# Mutating an antibody Fv against an MSBL1 antitoxin

A histidine flanked by two glutamates, near the end of a helix, marks the site for this antibody Fv on an antitoxin from candidate division MSBL1. All structures and outcomes here are computational predictions, and none has been checked by experiment.

Target sequence: MSETVERGGEIRKDPNICDGAPVVEGTRTRVLDIVIAFEHEGLSPDEIVDRYPQLDLGDVHSALSYYYKNVEEIKEALRKKDELWAEK

Starting design: VH: EVQLQQSGPELVKPGASVKISCKTSGYTFTRSIMYWVKQSLGKSLEWIGGNIVRIDFPTYKQFFKGKATLTVDKSSSTAYMELRSLTSEDSAVYYCARTSRGQGGLMAFWGQGTSVTVSS VL: DIVMTQSQKFMSTSVGDRVSVTCKSSQNVENLLAWYQQKPGQSPKALIYSISNRVSGVPDHFTGSGSGTDFTLTISNVQSADLAEYFCQQNTFFPSTFGGGTKLEIK

The predicted pose of the binder on its target:
């Protein structure tokens, strides 16, 4: 007899998950993964859901909302990913 | 109507730099990523990198880091690629291309190509 | 990097024939597989996206198929206008990579 609560797709940081990177709550899917799919690969939110079966559309839009509100954080994460590539 | 108009052919000497432009129209420039592709004579297409126009963030294939620099000018809806320290191996046709969302990252719109010839 | 292999560099055929251009990836690339046509002296033109979806305006004698690591572009009832080079591309894994191309010649 609890209210039905829709899954809101919260974004969380946990040091034990992806080194504290922002992830979709309850998953190991980083906001950065969704940003790369959306921006670099040009995928629609629906296509992203198809790629990440653990996510629903609300999760994808929550990740994109986090991205739009935290552009400098996401640019820094993208820069760090590029640096790791350069070392290999 | 989406159009990508690239700057004209370049004939340059080794060690020089070139800056190729890709002027867009018929689409909201900041809602896409601009890709750049190299095609050497007798070789396949090679992805160079892309610029997330919304945030002006370039990403490069490792081989092209230090060779190519991708920039955008949002006010003129124009993307640029600068190639530096040119050698004969840089002689190729270079394309800009952009995706259309909902098509799996398809490069749906291509510029006409810019020929770069590096000779002494 | 994902290697995309088009084992047939050249194919020769006649108008009206059916040909299959093959593309094999070095690992499973799921469904973000595209095909492009490049006619002599022209920019590439998108034909197929997500394995089997024709881009608007592409003739229906172009058909994409495959899964996993093995993909095929089939050209039925070949026309003289189909003289071109055909490239596959995967966009699932960074960096995006292209096949080496298959040149289709019409006798």
């Amino acid at each position: 007899m609890s209210e039905t609560v829709e899954r809101g797709g919260e974004i969380r940081k946990d040091p034990n998950i992806c080194d504290g990177a922002p992830v979709v709550e309850g998953t190991r899917t980083r906001v950065l993964d969704i940003v790369i799919a959306f921006e670099h690969e040009g995928l629609s939110p629906d296509e992203i859901v198809d790629r990440y079966p653990q996510l629903d559309l609300g999760d994808v839009h929550s990740a994109l909302s986090y991205y739009y509100k935290n552009v400098e954080e996401i640019k820094e994460a993208l820069r760090k990913k590029d640096e790791l590539w350069a070392e290999k | 109507e989406v159009q990508l108009q690239q700057s004209g052919p370049e004939l340059v000497k080794p060690g020089a730099s070139v800056k190729i432009s890709c002027k867009t129209s018929g689409y909201t420039f900041t809602r896409s990523i601009m890709y750049w592709v190299k095609q050497s004579l007798g070789k396949s297409l090679e992805w160079i990198g892309g610029n997330i126009v919304r945030i002006d963030f370039p990403t490069y294939k490792q081989f092209f880091k230090g060779k190519a620099t991708l920039t955008v000018d949002k006010s003129s809806s124009t993307a640029y690629m600068e190639l530096r320290s040119l050698t004969s191996e840089d002689s190729a046709v270079y394309y800009c291309a952009r995706t259309s969302r909902g098509q799996g990252g398809l490069m749906a719109f291509w510029g006409q190509g810019t020929s770069v010839t590096v000779s002494s | 990097d994902i290697v995309m292999t088009q084992s047939q560099k050249f194919m020769s055929t006649s108008v009206g024939d059916r040909v299959s251009v093959t593309c094999k990836s070095s690992q499973n690339v799921e469904n973000l597989l595209a095909w492009y046509q490049q006619k002599p002296g022209q920019s590439p033109k998108a034909l197929i996206y997500s394995i089997s979806n024709r881009v608007s305006g592409v003739p229906d004698h172009f058909t994409g198929s495959g899964s996993g690591t093995d993909f095929t572009l089939t050209i039925s009832n070949v026309q003289s206008a189909d003289l071109a080079e055909y490239f596959c591309q995967q966009n699932t894994f960074f960096p995006s990579t292209f096949g080496g191309g298959t040149k289709l010649e019409i006798k």

Numbering runs sequentially along each chain and follows no antibody scheme. In the starting model, the heavy-chain loops surround target E39, H40 and E41, and CDR-H2 extends over the helical surface from Y67 to R79. The light chain reaches target E41, L43 and W85. Each mutant is built from and compared with the working design, the best one up to that point.

## Heavy-chain I52→K

Heavy-chain I52→K is predicted to be damaging. The CDR-H2 isoleucine rests against target E39 and H40, whereas the mutant cannot be placed reliably on the target. Lysine might seem suited to a nearby glutamate, but this spot probably needs a compact nonpolar group.

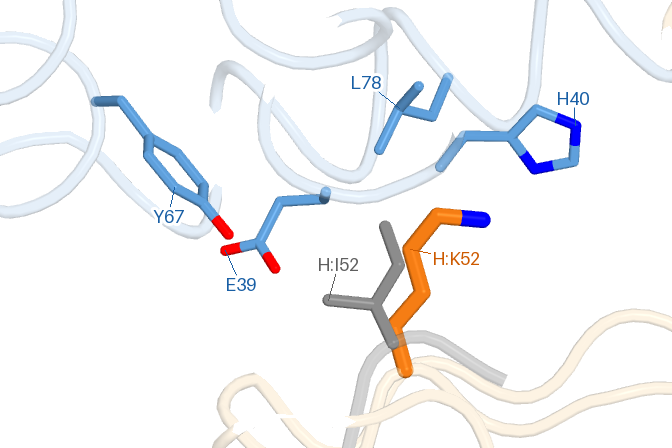
Heavy-chain I52→K, with the old side chain in gray, the new one in orange, and target E39, H40, Y67 and L78 in blue. The close-ups each come from a single predicted structure, whose polar contacts are dashed; the text counts only contacts that most of the models share.

## Heavy-chain I52→R

The calculation strongly disfavors heavy-chain I52→R. Again there is no dependable model of the complex, so the new contacts are unknown. Both results suggest that a long, positive side chain cannot replace isoleucine against target E39 and H40.

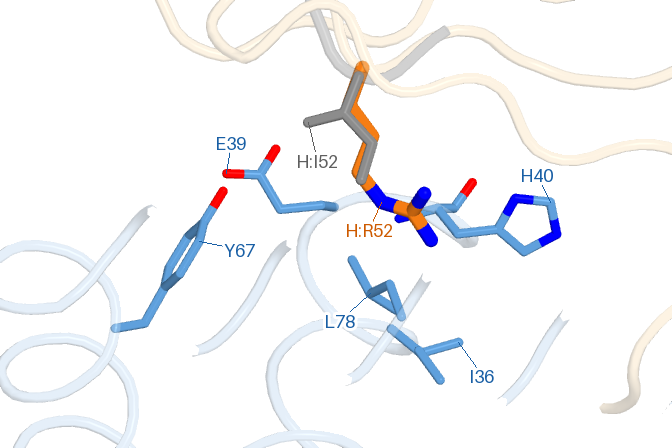
Heavy-chain I52→R among target I36, E39, H40, Y67 and L78.

## Heavy-chain Y35→R/Q103→H

Heavy-chain Y35→R/Q103→H is predicted to be advantageous and becomes the working design. In CDR-H1, arginine keeps tyrosine's hydrogen bond to the target H40 backbone. In CDR-H3, glutamine only grazes target E47, while the histidine bonds to it through its own backbone.

Meanwhile, heavy-chain I33 leaves target H40, R54 loses its salt bridge to target E39, and G105 loses its backbone bond to target E41. These contacts do not readily explain the gain, and neither mutation can be credited alone.

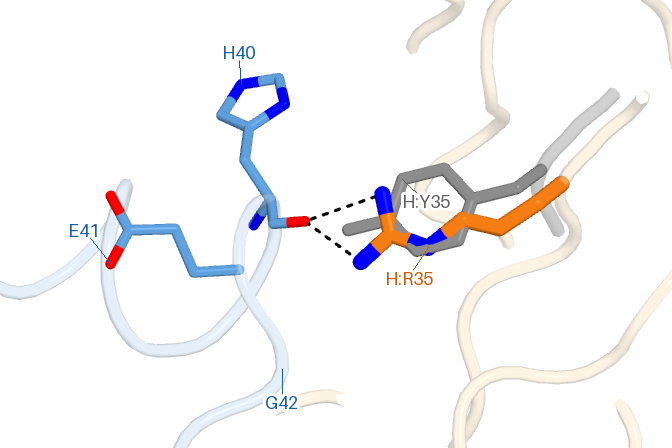
Heavy-chain Y35→R beside target H40, E41 and G42.

## Heavy-chain I33→K/R101→N

The heavy-chain I33→K/R101→N mutant is expected to be a weaker binder. In CDR-H1, lysine retains isoleucine's packing against target E39, adding a salt bridge to it and a hydrogen bond to the target F38 backbone. In CDR-H3, asparagine keeps arginine's contacts with F38 but lacks its salt bridge to E39. Heavy-chain T59 also leaves target H40. The two positions seem not to be interchangeable as places for a positive charge.

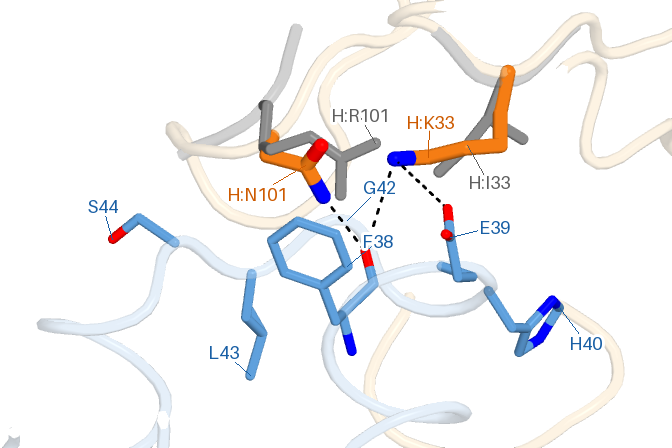
Heavy-chain I33→K/R101→N with target F38, E39, H40 and the G42–S44 loop.

## Heavy-chain I33→K

On its own, heavy-chain I33→K is disfavored by the calculation. Isoleucine's contact with target E39 gives way to packing and hydrogen bonding with target H40. Heavy-chain R54 regains its salt bridge to E39, but H103 loses its bond to target E47. Lysine finds polar partners in both mutants that carry it, so the cost of partly burying its charge may outweigh those bonds.

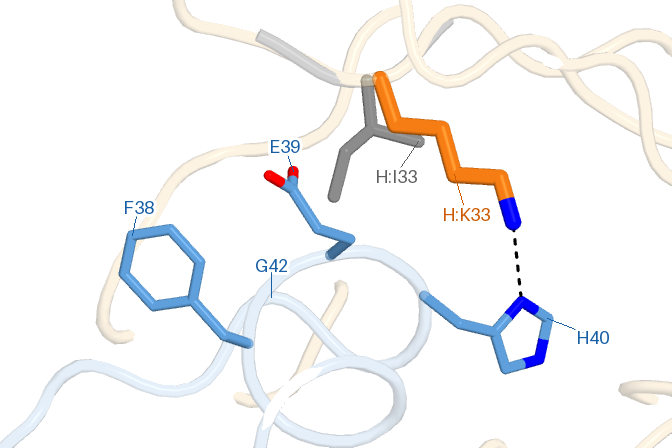
Heavy-chain I33→K near target F38, E39, H40 and G42.

## Heavy-chain R101→W

Heavy-chain R101→W is predicted to be damaging. Tryptophan keeps the hydrogen bond to the target F38 backbone, but shifts its packing from F38 to G42 and cannot form the salt bridge with E39. Heavy-chain R54 pairs with that glutamate instead, and I33 returns to target H40. As with the asparagine mutant, the result is consistent with a need for positive charge at this position.

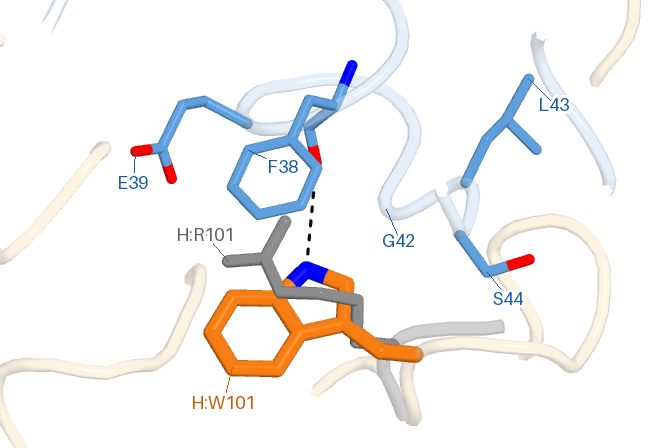
Heavy-chain R101→W alongside target F38, E39, G42, L43 and S44.

## Heavy-chain G104→H

A weaker binder is expected from heavy-chain G104→H. This CDR-H3 position keeps its backbone bond to target E47, and the new ring lies against target L43 and E47. Heavy-chain G105 bonds to target E41 and light-chain E30 pairs with target R51, while heavy-chain T59 leaves target H40. The mostly added contacts do not explain the loss; the loop may prefer a more flexible residue.

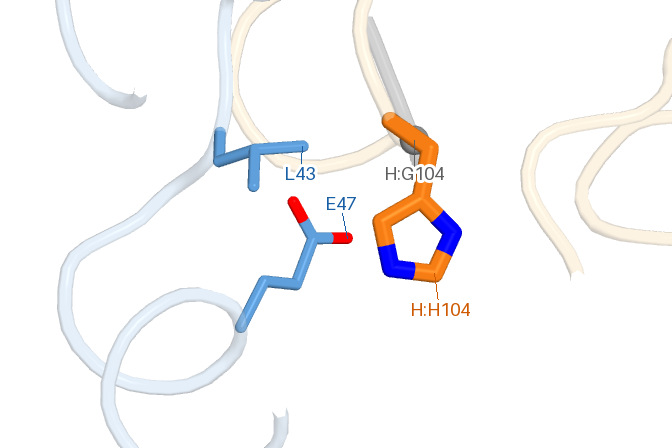
Heavy-chain G104→H next to target L43 and E47.

## Heavy-chain G105→R

The calculation disfavors heavy-chain G105→R. The CDR-H3 glycine only skims target E41, G42 and L43, whereas arginine presses against H40 and E41 and forms a salt bridge with the latter. Heavy-chain I33 and R54 gain contacts too. However, heavy-chain R35 loses its bond to target H40, and H103 and G104 lose theirs to target E47. Making room for arginine appears to disturb the surrounding hydrogen bonds.

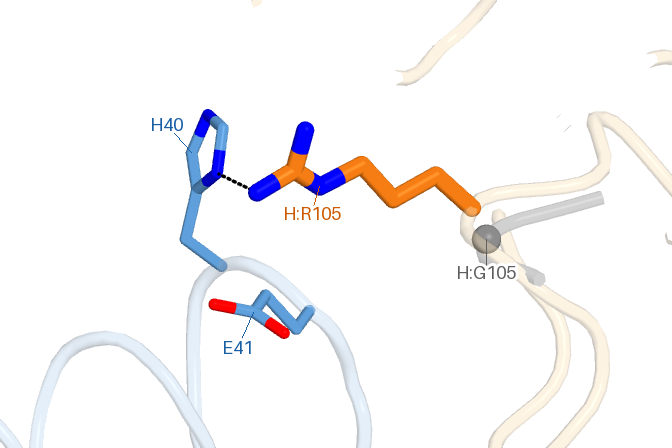
Heavy-chain G105→R at target H40 and E41, with the old binder superimposed on the new pose.

## Light-chain P95→Y

Light-chain P95→Y is favored by the calculation and is carried forward. The CDR-L3 proline has no lasting contact with the target, but tyrosine lies against target W85 and hydrogen-bonds to D82. An aromatic ring tipped with a hydroxyl plausibly suits this helix face, where a tryptophan and a carboxylate sit one turn apart.

Heavy-chain K65 also gains a salt bridge to target D82, and G105 recovers its backbone bond to target E41. Light-chain L32 moves from target L43 to E41, while heavy-chain H103 and G104 release target E47.

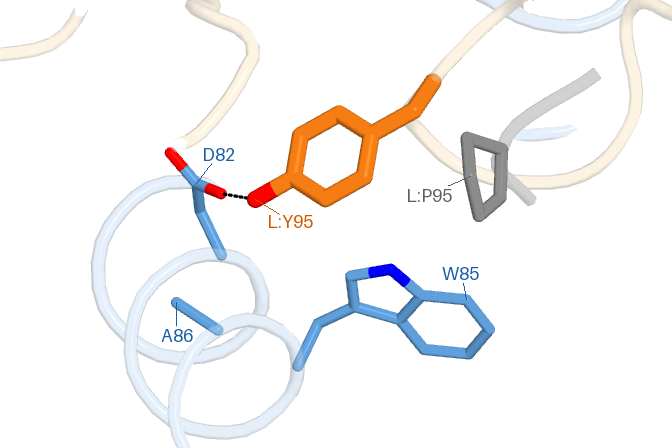
Light-chain P95→Y with target D82, W85 and A86.

## Light-chain L32→A

Light-chain L32→A is predicted to be damaging. The CDR-L1 leucine leans on target E41, while alanine makes no stable contact. Heavy-chain G104 and light-chain N91 and F94 pick up contacts, but N91 loses its bond to target H40 and Y95 its bond to target D82. Leucine's bulk may both cover E41 and help position CDR-L3.

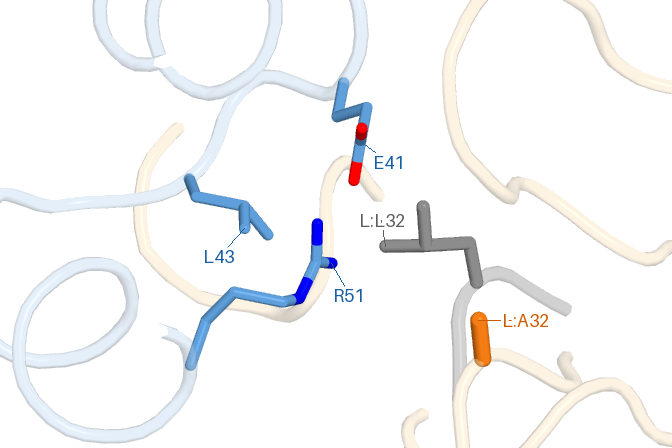
Light-chain L32→A near target E41, L43 and R51.

## Light-chain F93→L

Light-chain F93→L is predicted to be tolerated, with no clear change, so the working design keeps phenylalanine. Leucine preserves this CDR-L3 position's packing against target W85 and its backbone bond to target E41, and adds a backbone bond to target H40. A nonpolar side chain seems sufficient here, even without a ring.

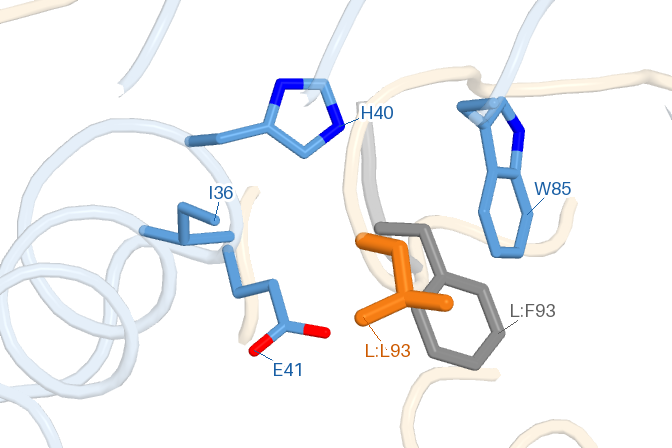
Light-chain F93→L among target I36, H40, E41 and W85.

## Heavy-chain I33→T/R54→L

Heavy-chain I33→T/R54→L is expected to give a stronger binder, and both mutations enter the working design. Threonine only brushes target E39, where isoleucine packs against it. In CDR-H2, leucine takes over arginine's contact with target Y68, and elsewhere heavy-chain R101 gains contact with target S44.

Heavy-chain R54 has no salt bridge to the target in the preceding design, so leucine may cover the tyrosine ring without the burden of an unpaired charge. The contributions of the two mutations cannot be separated, however.

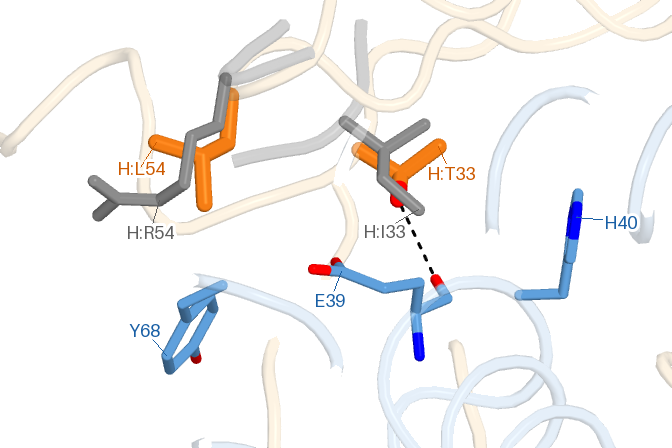
Heavy-chain I33→T/R54→L with target E39, H40 and Y68.

## Heavy-chain R35→Y/light-chain E30→R

The calculation is neutral on heavy-chain R35→Y/light-chain E30→R, and the pair is not adopted. The restored tyrosine keeps the bond to the target H40 backbone and adds one to its side chain. In CDR-L1, glutamate hardly meets target R51, whereas arginine lies against it, bringing like charges together. Added contact and repulsion may cancel, or both mutations may matter little.

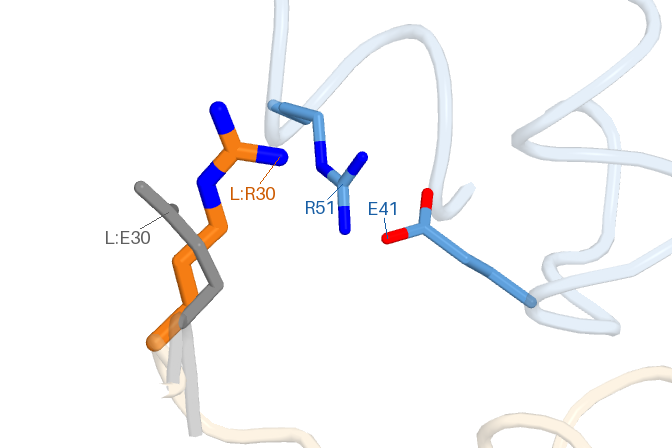
Light-chain E30→R beside target E41 and R51.

## Light-chain L32→A in the heavy-chain T33/L54 background

In this background, light-chain L32→A is again expected to give a weaker binder. The packing against target E41 disappears, as does the bond from light-chain N91 to target H40. New backbone bonds from light-chain F94 and Y95 to H40 apparently do not compensate, which strengthens the case for leucine.

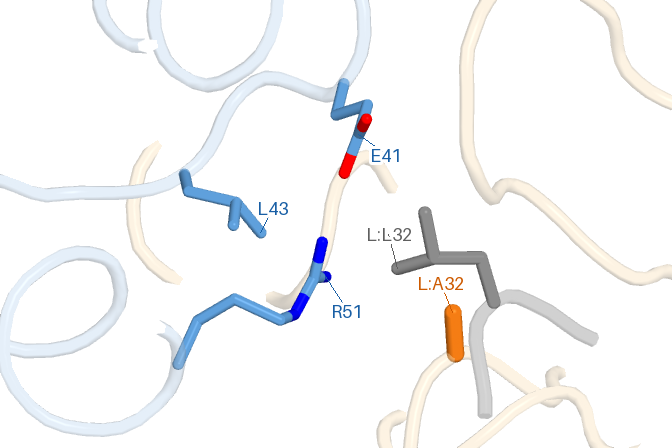
Light-chain L32→A shown with target E41, L43 and R51.

## Heavy-chain G105→T

Heavy-chain G105→T is predicted to be severely damaging. Threonine keeps glycine's backbone bond to target E41 and adds packing against it. Light-chain F94 gains contact with target H40, and heavy-chain R101 leaves target S44. Such modest shifts do not account for so large a loss. Since arginine also fares poorly here, the loop probably needs glycine's small size or backbone freedom.

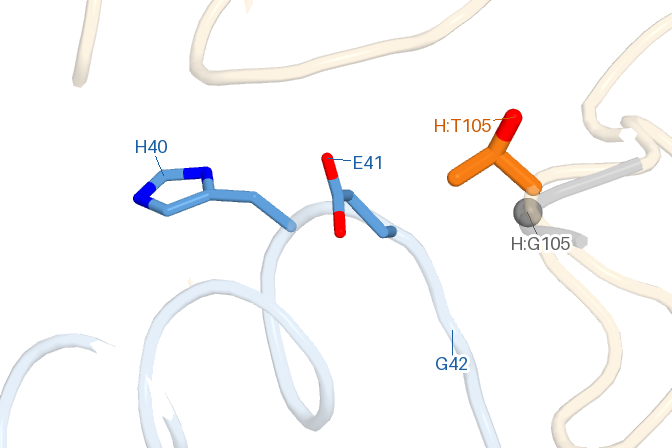
Heavy-chain G105→T next to target H40, E41 and G42.

## Heavy-chain T99→S/light-chain L32→A

Heavy-chain T99→S/light-chain L32→A is disfavored by the calculation. Neither threonine nor serine at this CDR-H3 position contacts the target consistently, and alanine again gives up target E41. Light-chain N91 and Y95 lose their bonds to target H40 and D82, although heavy-chain T59 meets H40, and H103 and G104 bond to target E47. The alanine, already unfavorable alone, is the likely cause.

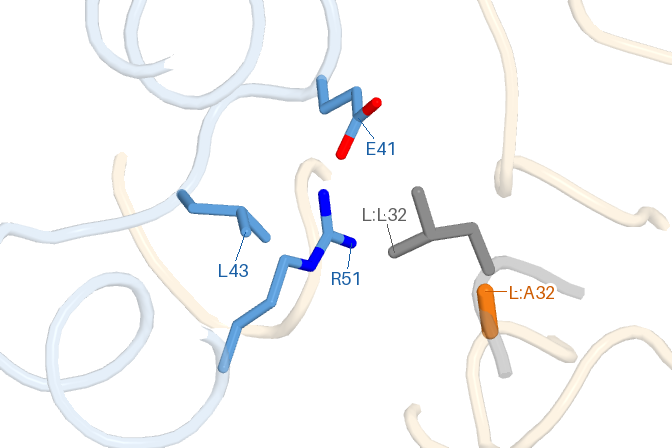
Light-chain L32→A alongside target E41, L43 and R51.

## Heavy-chain R35→Y/T99→S

Heavy-chain R35→Y/T99→S is predicted to be tolerated without benefit, leaving the working design unchanged. Tyrosine bonds to the target H40 backbone as arginine does, and serine just reaches target G42, where threonine has no stable contact. Light-chain N91 switches its bond from target H40 to E41, and heavy-chain G104 bonds to target E47. Heavy-chain G105 and light-chain L32 lose their contacts with E41, so gains and losses may roughly balance.

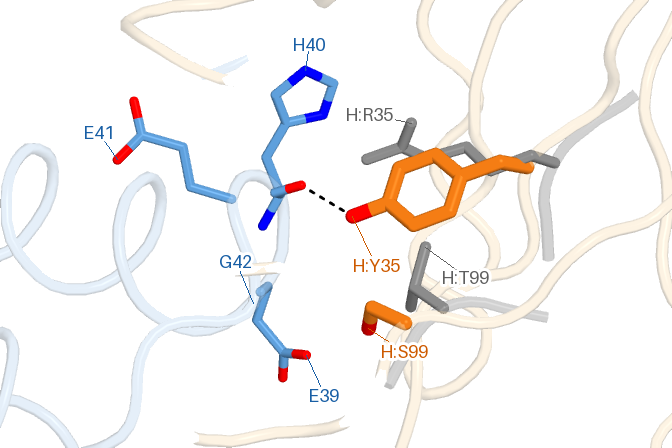
Heavy-chain R35→Y/T99→S with target E39, H40, E41 and G42.

## Heavy-chain T59→I/G104→Q

The heavy-chain T59→I/G104→Q mutant is expected to bind about as well as the working design and is not kept. In CDR-H2, isoleucine drops threonine's marginal contact with target D82. In CDR-H3, glycine's faint contact with target E41–L43 gives way to glutamine's backbone bond to G42 and side-chain bond to E47. Heavy-chain R101 loses its bond to target F38 and its contact with S44, perhaps offsetting these additions.

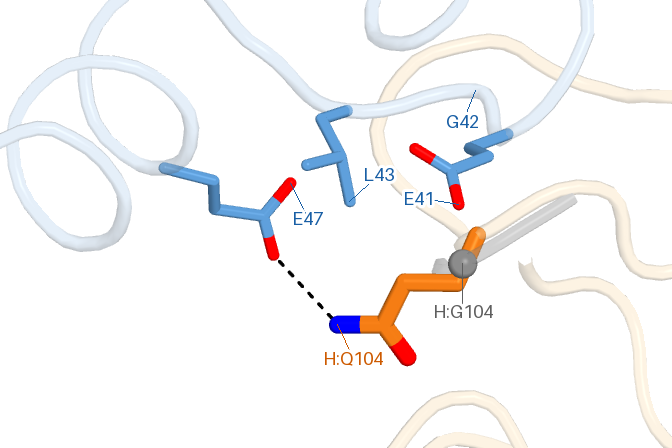
Heavy-chain G104→Q near target E41, G42, L43 and E47.

## The resulting design

The best design overall carries heavy-chain I33→T/Y35→R/R54→L/Q103→H and light-chain P95→Y. The calculation favors it over the starting design by a wide margin, and its interface is modelled with confidence.

Final sequence: VH: EVQLQQSGPELVKPGASVKISCKTSGYTFTRSTMRWVKQSLGKSLEWIGGNIVLIDFPTYKQFFKGKATLTVDKSSSTAYMELRSLTSEDSAVYYCARTSRGHGGLMAFWGQGTSVTVSS VL: DIVMTQSQKFMSTSVGDRVSVTCKSSQNVENLLAWYQQKPGQSPKALIYSISNRVSGVPDHFTGSGSGTDFTLTISNVQSADLAEYFCQQNTFFYSTFGGGTKLEIK

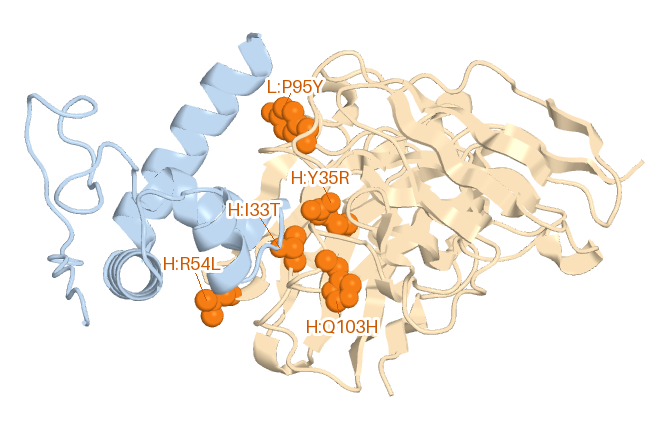
The whole final complex, with the target in pale blue, the binder in pale orange and the side chains that differ from the start as orange spheres.

## What this target wants from a binder

Around target F38–S44, the predictions favor a close fit rich in backbone hydrogen bonds. Heavy-chain R101 supplies the positive partner for target E39, while heavy-chain G102 and G105 pair with the backbones of target G42 and E41. Heavy-chain R35 and light-chain N91 hold the target H40 backbone, and tyrosine appears able to stand in for that arginine. Aliphatic side chains at heavy-chain I52 and light-chain L32 cover target E39 and E41.

Along the target helices from Y67 to W85, the predictions favor nonpolar and aromatic groups. Heavy-chain L54, I55 and F57 cover target Y67–R79, and light-chain F93, F94 and Y95 surround target W85. Leucine also serves at light-chain position 93, while tyrosine at 95 offers both a ring for W85 and a hydroxyl for target D82.

The predictions argue against adding positive charge simply because the site is acidic, as with lysine at heavy-chain 33 or 52 and arginine at 52 or 105. They also disfavor rings in place of heavy-chain R101 or G104, shortening light-chain L32, and replacing heavy-chain G105, even when the substitute makes more contacts.